Designing a minibinder against RimM

The target was ribosome maturation factor RimM from Sphaerobacter.

Target sequence: MSINGEQIRPGMEVVGADRVTVGRVERVGEDAFLIRRDLEPPRVLPFTAVREVANGVVTLMLKAREVSNSSPPTTDLYAPFREIMPTPGMAVEGSDRETIGQVAAVEGDRFILNRPGKLDVYVPFDLINDILGDRLILDVPSTQIDRMDFPVV

Starting binder sequence: MTRYEQKIDAFLEYLRWLMRQFGLEPPEDDEELAEAAAKAFSGFMSEEERRGFASAIAYLRRKKR

The predicted pose of the binder on its target:
Amino acid sequence: MSINGEQIRPGMEVVGADRVTVGRVERVGEDAFLIRRDLEPPRVLPFTAVREVANGVVTLMLKAREVSNSSPPTTDLYAPFREIMPTPGMAVEGSDRETIGQVAAVEGDRFILNRPGKLDVYVPFDLINDILGDRLILDVPSTQIDRMDFPVV
Amino acid sequence: MTRYEQKIDAFLEYLRWLMRQFGLEPPEDDEELAEAAAKAFSGFMSEEERRGFASAIAYLRRKKR
């Protein structure tokens, strides 16, 4: 039997194949759903992992303990993503580790660099050397930024 | 290869693993992979995260060309 997302709704209890409680459905996407769990990180599971939906209960094909092995927690899902995405407020440093300014916004594969007393410019992700927490390190020295002729916003 | 490019590669391998957990065959192409993952998981992302995925796709598309 094929289960689609129309049968799974927020608030439904989720149990494993062993009838052990896994958690509750928090959100439902196109091909998967998010389970909020009481004492464990939330998990994302595909609709294909569902054996049955009955009486407000989603029964999985997996045992409850197997859920943690089959899907990373939601925070882990986004953690690698945060390591690659500029976000507004990040300090921007040159390859020389000198502060240049901060990320004002992101548009496509470019971010907007704000610097005191200068016009905002678009900087391509190609120039990113690394993102370390709240700092974005460029692959060019701070002294070279004005020579790069970045487009003005 | 920059540390950023290494992190991008690690993220793409993570997406392939995640798609397989959902019974989905991950595309071979990196751009197609990111697009497929964004479609499959968009409902679990904040608006900020969805915009970030779009940025990652734009980056991969440009690198491809």

Every structure and outcome here was computed, and none was measured in an experiment.

1. With Ala58Ser in the binder's third helix, the complex was predicted to be about as stable as before. Alanine had rested against the target's Gly108 and Asp109, while serine touched only Asp109. Both side chains are small, which probably made the exchange tolerable. The parent sequence stayed unchanged.

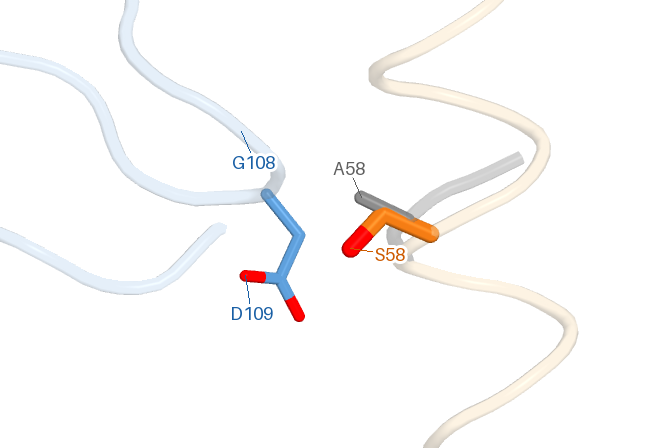
Ala58Ser beside target Gly108 and Asp109, with the old side chain in gray, the new one in orange and target residues in blue. Only one of the repeated predictions is pictured each time, with dashes for its possible hydrogen bonds; some don't hold up in repeat predictions, and the text doesn't count them.

2. After Glu49Met, also in the third helix, the binder was expected to bind more tightly. Both side chains lay against the target's Tyr78 and Phe81, but methionine plausibly suited these aromatic rings better than a carboxylate, which is costly to shield from water. Met49 joined the parent sequence.

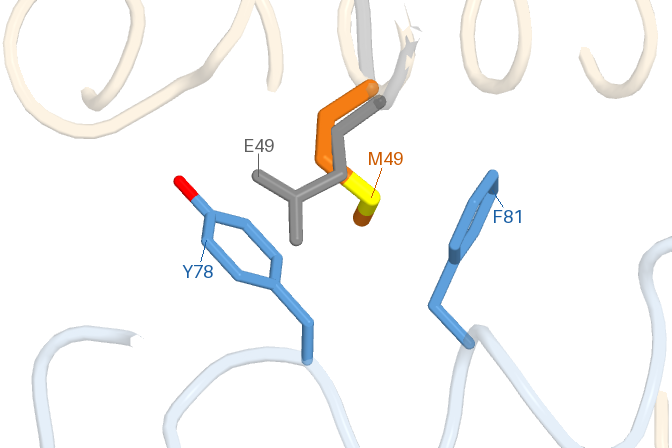
Glu49Met near target Tyr78 and Phe81, with the old binder superimposed on the new pose.

3. On this prediction, Gly52Leu made binding weaker. Glycine, in the third helix, had only grazed the target's Phe81 and Met85; leucine pressed against both and reached Val106. Some of the first helix's contacts were lost, however, suggesting that the added bulk disturbed the fit. Gly52 was retained.

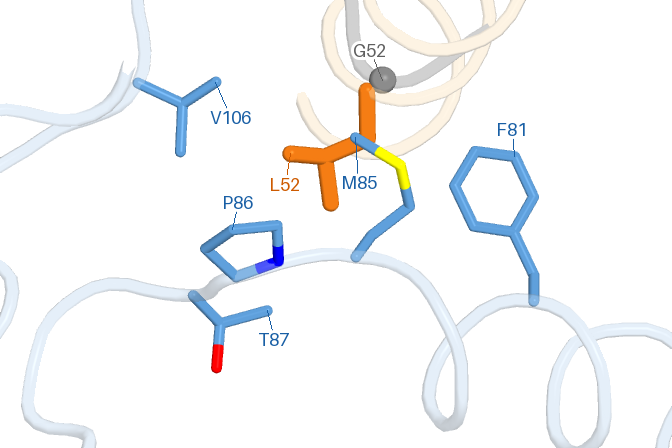
Gly52Leu among target Phe81, Met85 and Val106.

4. With Phe11Val engineered into its first helix, the binder was modelled as a looser partner. Valine still met the target's Pro80, Phe81 and Ile84, but its short side chain presumably filled this hydrophobic patch less completely than the ring had. Phe11 stayed.

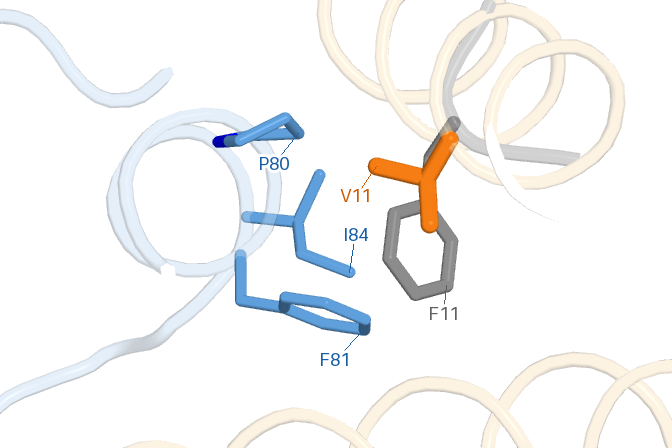
Phe11Val facing target Pro80, Phe81 and Ile84.

5. Lys7Leu seemed to diminish predicted affinity sharply. From the first helix, lysine had formed a salt bridge with the target's Asp130 and a hydrogen bond to the backbone of Ile131. Leucine's side chain could make neither and merely brushed this acidic region, which likely explained the loss. The mutation was dropped.

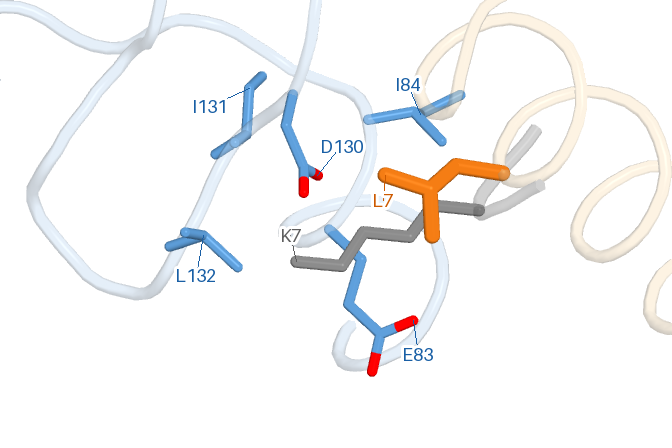
Lys7Leu near target Glu83, Asp130 and Ile131.

6. When the binder acquired Phe22Asn, in the first helix, the computed stability of the complex hardly changed. Phenylalanine had lain against the target's Arg27, Val28, Gly29 and Leu34. The binder settled differently, and asparagine instead touched Val44 and hydrogen-bonded to its backbone, perhaps compensating for the missing ring. The parent sequence kept Phe22.

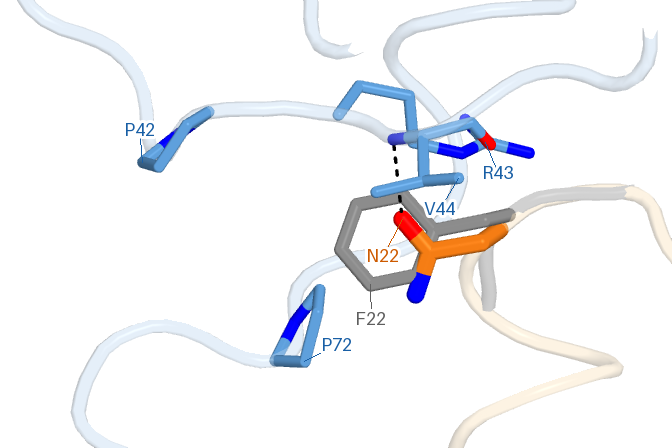
Phe22Asn near target Arg43 and Val44, with the old binder superimposed on the new pose.

7. After Phe11Leu, the binder was expected to bind more loosely. Like valine, leucine kept the contacts with target Pro80, Phe81 and Ile84, yet fell short of phenylalanine. Together the two mutants suggested that this patch needed the size or flat face of a ring as well as hydrophobicity. Phe11 again stayed.

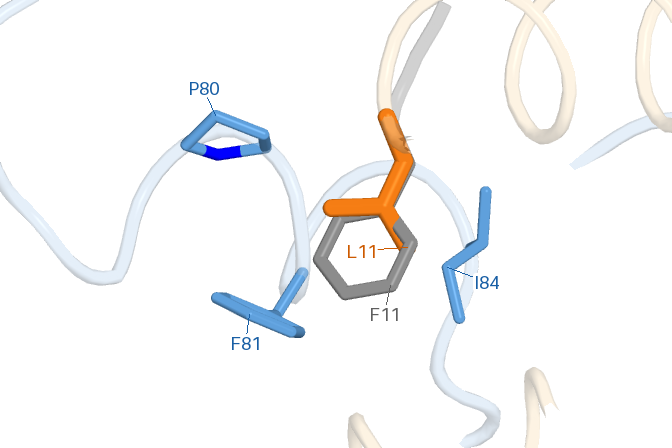
Phe11Leu facing target Pro80, Phe81 and Ile84.

8. On this prediction, Tyr4Trp left binding much the same. Near the start of the first helix, tryptophan preserved tyrosine's hydrogen bonds to the target backbone at Ile84 and Asn129, and its packing with Ile84, Ile128 and Ile131. It traded packing with Asn129 for Phe125, apparently an even exchange. The parent sequence kept tyrosine.

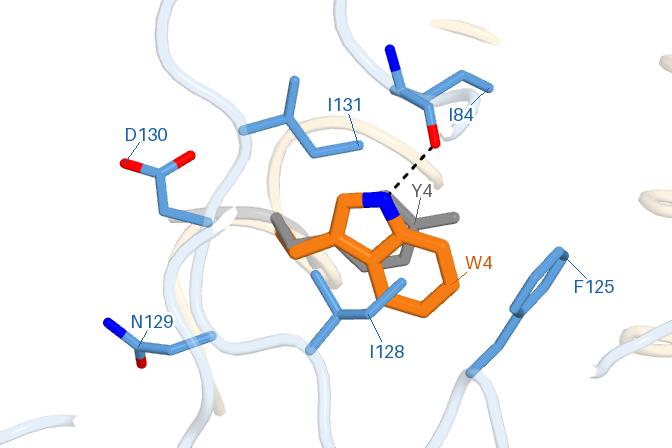
Tyr4Trp among target Ile84, Phe125, Ile128, Asn129 and Ile131.

9. With Ala58Phe built in, the target was predicted to find the binder a looser partner. In the current parent sequence alanine touched target Asp109, and phenylalanine added Gly108. Since serine had been tolerated, a large nonpolar ring was perhaps ill suited to this polar loop, although the contacts alone did not show why. Ala58 remained.

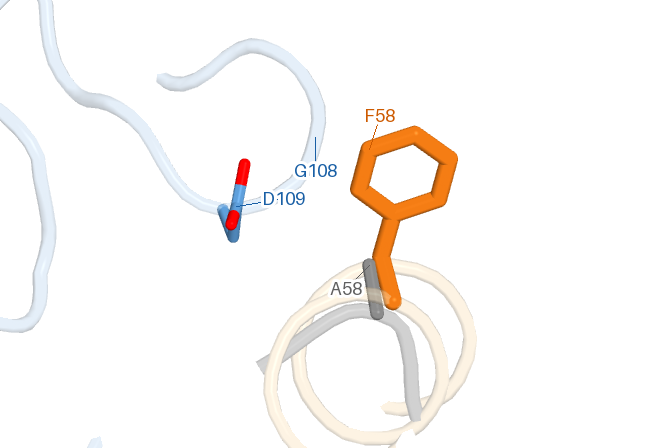
Ala58Phe beside target Gly108 and Asp109.

10. Arg3Met, Phe22Gln and Lys63Arg together seemed to leave predicted affinity intact. Met3 kept arginine's contacts with target Asn129 and Asp130 while removing a positive charge near target Arg97. The binder repositioned, with Gln22 giving up the ring's contacts and only skimming target Arg43 and Val44. Lys63 had grazed target Asp126, whereas Arg63 found no lasting partner. Gains and losses may have cancelled, and none of the three was kept.

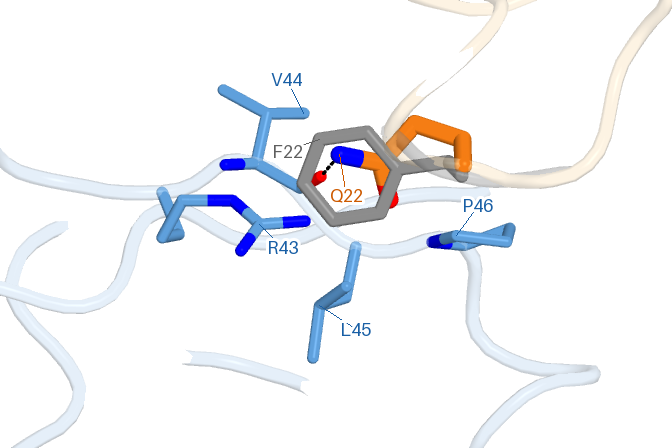
Phe22Gln near target Arg43 and Val44, with the old binder superimposed on the new pose.

11. Given Tyr4Val, Phe11Asn and Tyr14Phe, the complex was predicted to be far less stable. The binder could not be placed reliably, so its new contacts were unknown. The mutant lacked the rings at positions 4 and 11, which had flanked target Ile84, and the Tyr14 hydroxyl that had hydrogen-bonded to the backbone of target Leu77. The blame could not be divided among the mutations, and all were discarded.

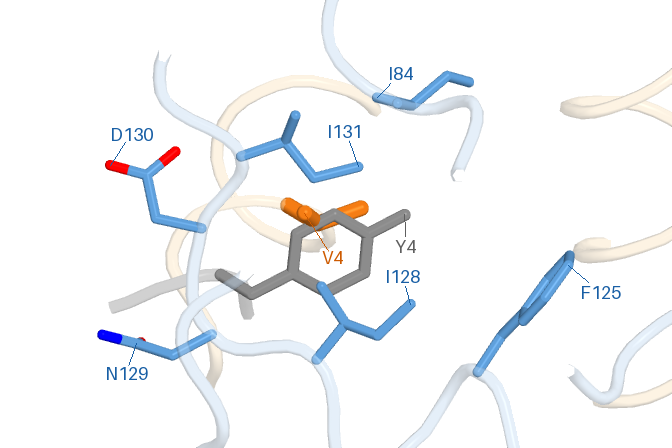
Tyr4Val with target Ile84, Ile128, Asn129 and Ile131.

12. After Phe22Tyr, Ala58Phe and Arg62Glu, the binder was expected to bind much more loosely. It sat differently, with Tyr22 holding no consistent contact and Phe58 again meeting target Gly108 and Asp109. In the third helix, Arg62 had formed salt bridges with target Asp109 and Asp126; glutamate put a negative charge beside both. Repulsion was a plausible contributor, but it was not tested separately, and Ala58Phe had already been unfavorable alone. The parent sequence stood.

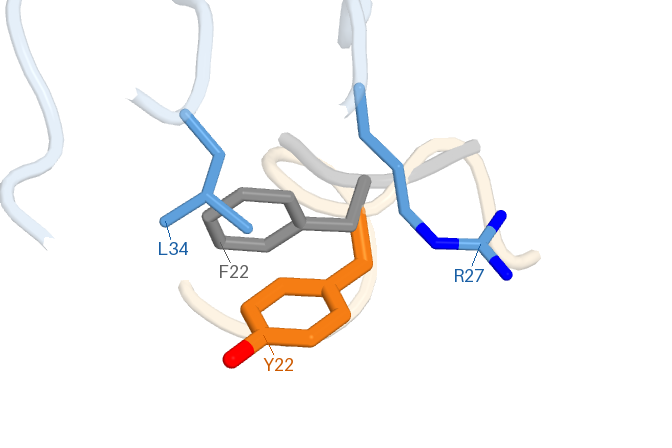
Phe22Tyr with target Arg27 and Leu34, the old binder superimposed on the new pose.

13. On this prediction, Lys7Asp made binding far weaker. No trustworthy arrangement of the complex emerged. Aspartate could not replace lysine's bonds to target Asp130 and Ile131, and would probably repel the nearby acids. As neutral leucine had also fared badly, the missing lysine may have been explanation enough. Lys7 was retained.

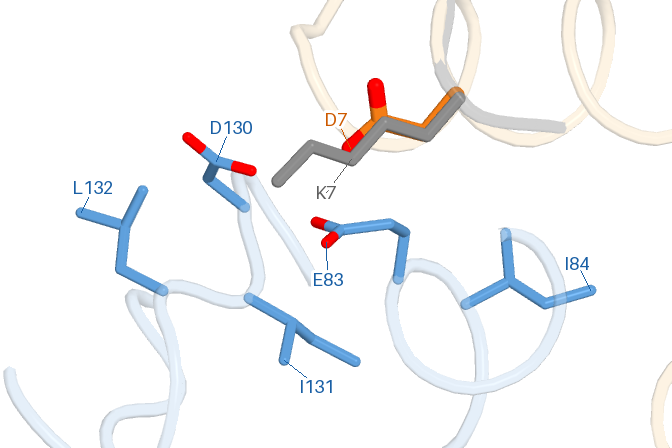
Lys7Asp with target Glu83, Asp130 and Ile131.

14. With Tyr59Ala engineered in, the binder was modelled as a much looser partner. Tyrosine had lain against the target's Phe125 and Asp126, whereas alanine kept no stable contact. The binder moved, and distant contacts of its first helix changed too, suggesting that the ring had anchored the third helix and helped orient the whole protein. Tyr59 stayed.

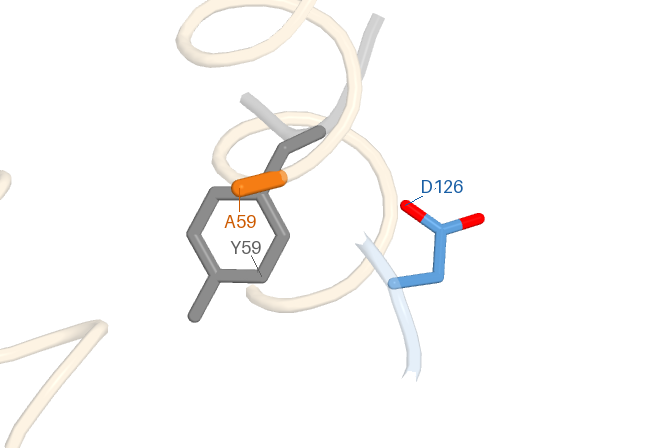
Tyr59Ala near target Asp126.

15. Tyr14Arg seemed to enhance predicted affinity. Tyrosine, in the first helix, had touched target Pro80 and hydrogen-bonded to the backbone of Leu77; arginine instead lay against Leu77. A positive charge near target Asp76 might have helped, but no salt bridge to it appeared, and the contacts did not clearly explain the gain. Arg14 entered the parent sequence.

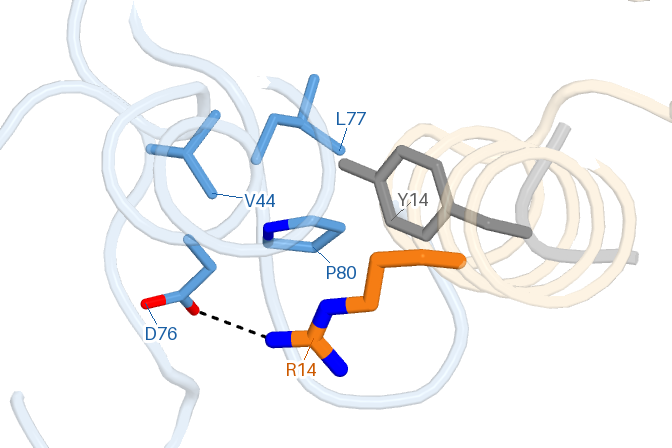
Tyr14Arg near target Asp76, Leu77 and Pro80.

16. Once the binder acquired Tyr4Trp, Ser55Asn and Ala56Leu, the complex was predicted to be more stable. Trp4 kept tyrosine's contacts and added target Phe125. In the third helix, Asn55 preserved serine's hydrogen bond to the backbone of target Gly108 and its contacts with Met85 and Phe125, while adding packing with Val106 and Gly108. Leu56 lightly touched target Phe81 as well as Met85, which alanine had grazed. Fuller packing may have helped, but no single mutation could be credited; Tyr4Trp alone had been neutral in an earlier parent sequence. All three were kept.

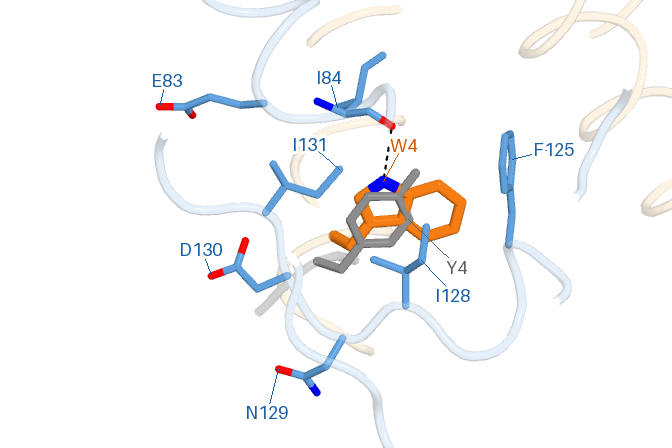
Tyr4Trp among target Ile84, Phe125, Ile128, Asn129 and Ile131.

The best design combined Tyr4Trp, Tyr14Arg, Glu49Met, Ser55Asn and Ala56Leu. It was predicted to bind far better than the starting binder, with a confidently modelled interface.

Final binder sequence: MTRWEQKIDAFLERLRWLMRQFGLEPPEDDEELAEAAAKAFSGFMSEEMRRGFANLIAYLRRKKR

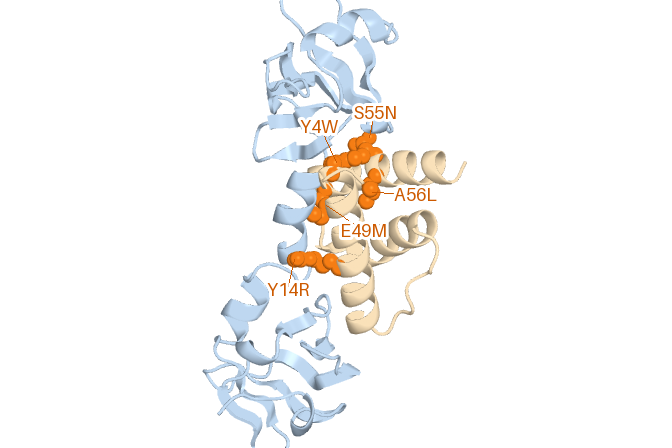
The final complex, with the target in pale blue, the binder in pale orange and side chains that differ from the start as orange spheres.

The predictions favored a binder that covered the target's hydrophobic surface, from Leu77 to Met85 and around Phe125, with well-fitted side chains. That meant tyrosine or tryptophan at binder position 4, phenylalanine at 11, methionine rather than glutamate at 49, and tyrosine at 59. Asn55 and Leu56 were supported only in combination with Trp4.

Near the target's acidic residues, the predictions favored positive charge. Lys7 had the clearest support, and finally formed salt bridges with target Glu83 and Asp130. Arg14, which in the final model hydrogen-bonded to the backbone of target Asp76, outperformed tyrosine. Arg62 paired with target Asp109, although its value was never isolated. Binder position 22 was more forgiving and accepted a polar amide.

The predictions argued against replacing Lys7, shrinking the side chains at 11 or 59, adding bulk at 52 or 58 and, less certainly, putting an acid at 62. Touching more target residues did not by itself improve predicted binding; the side chain's size and chemistry apparently had to suit the site.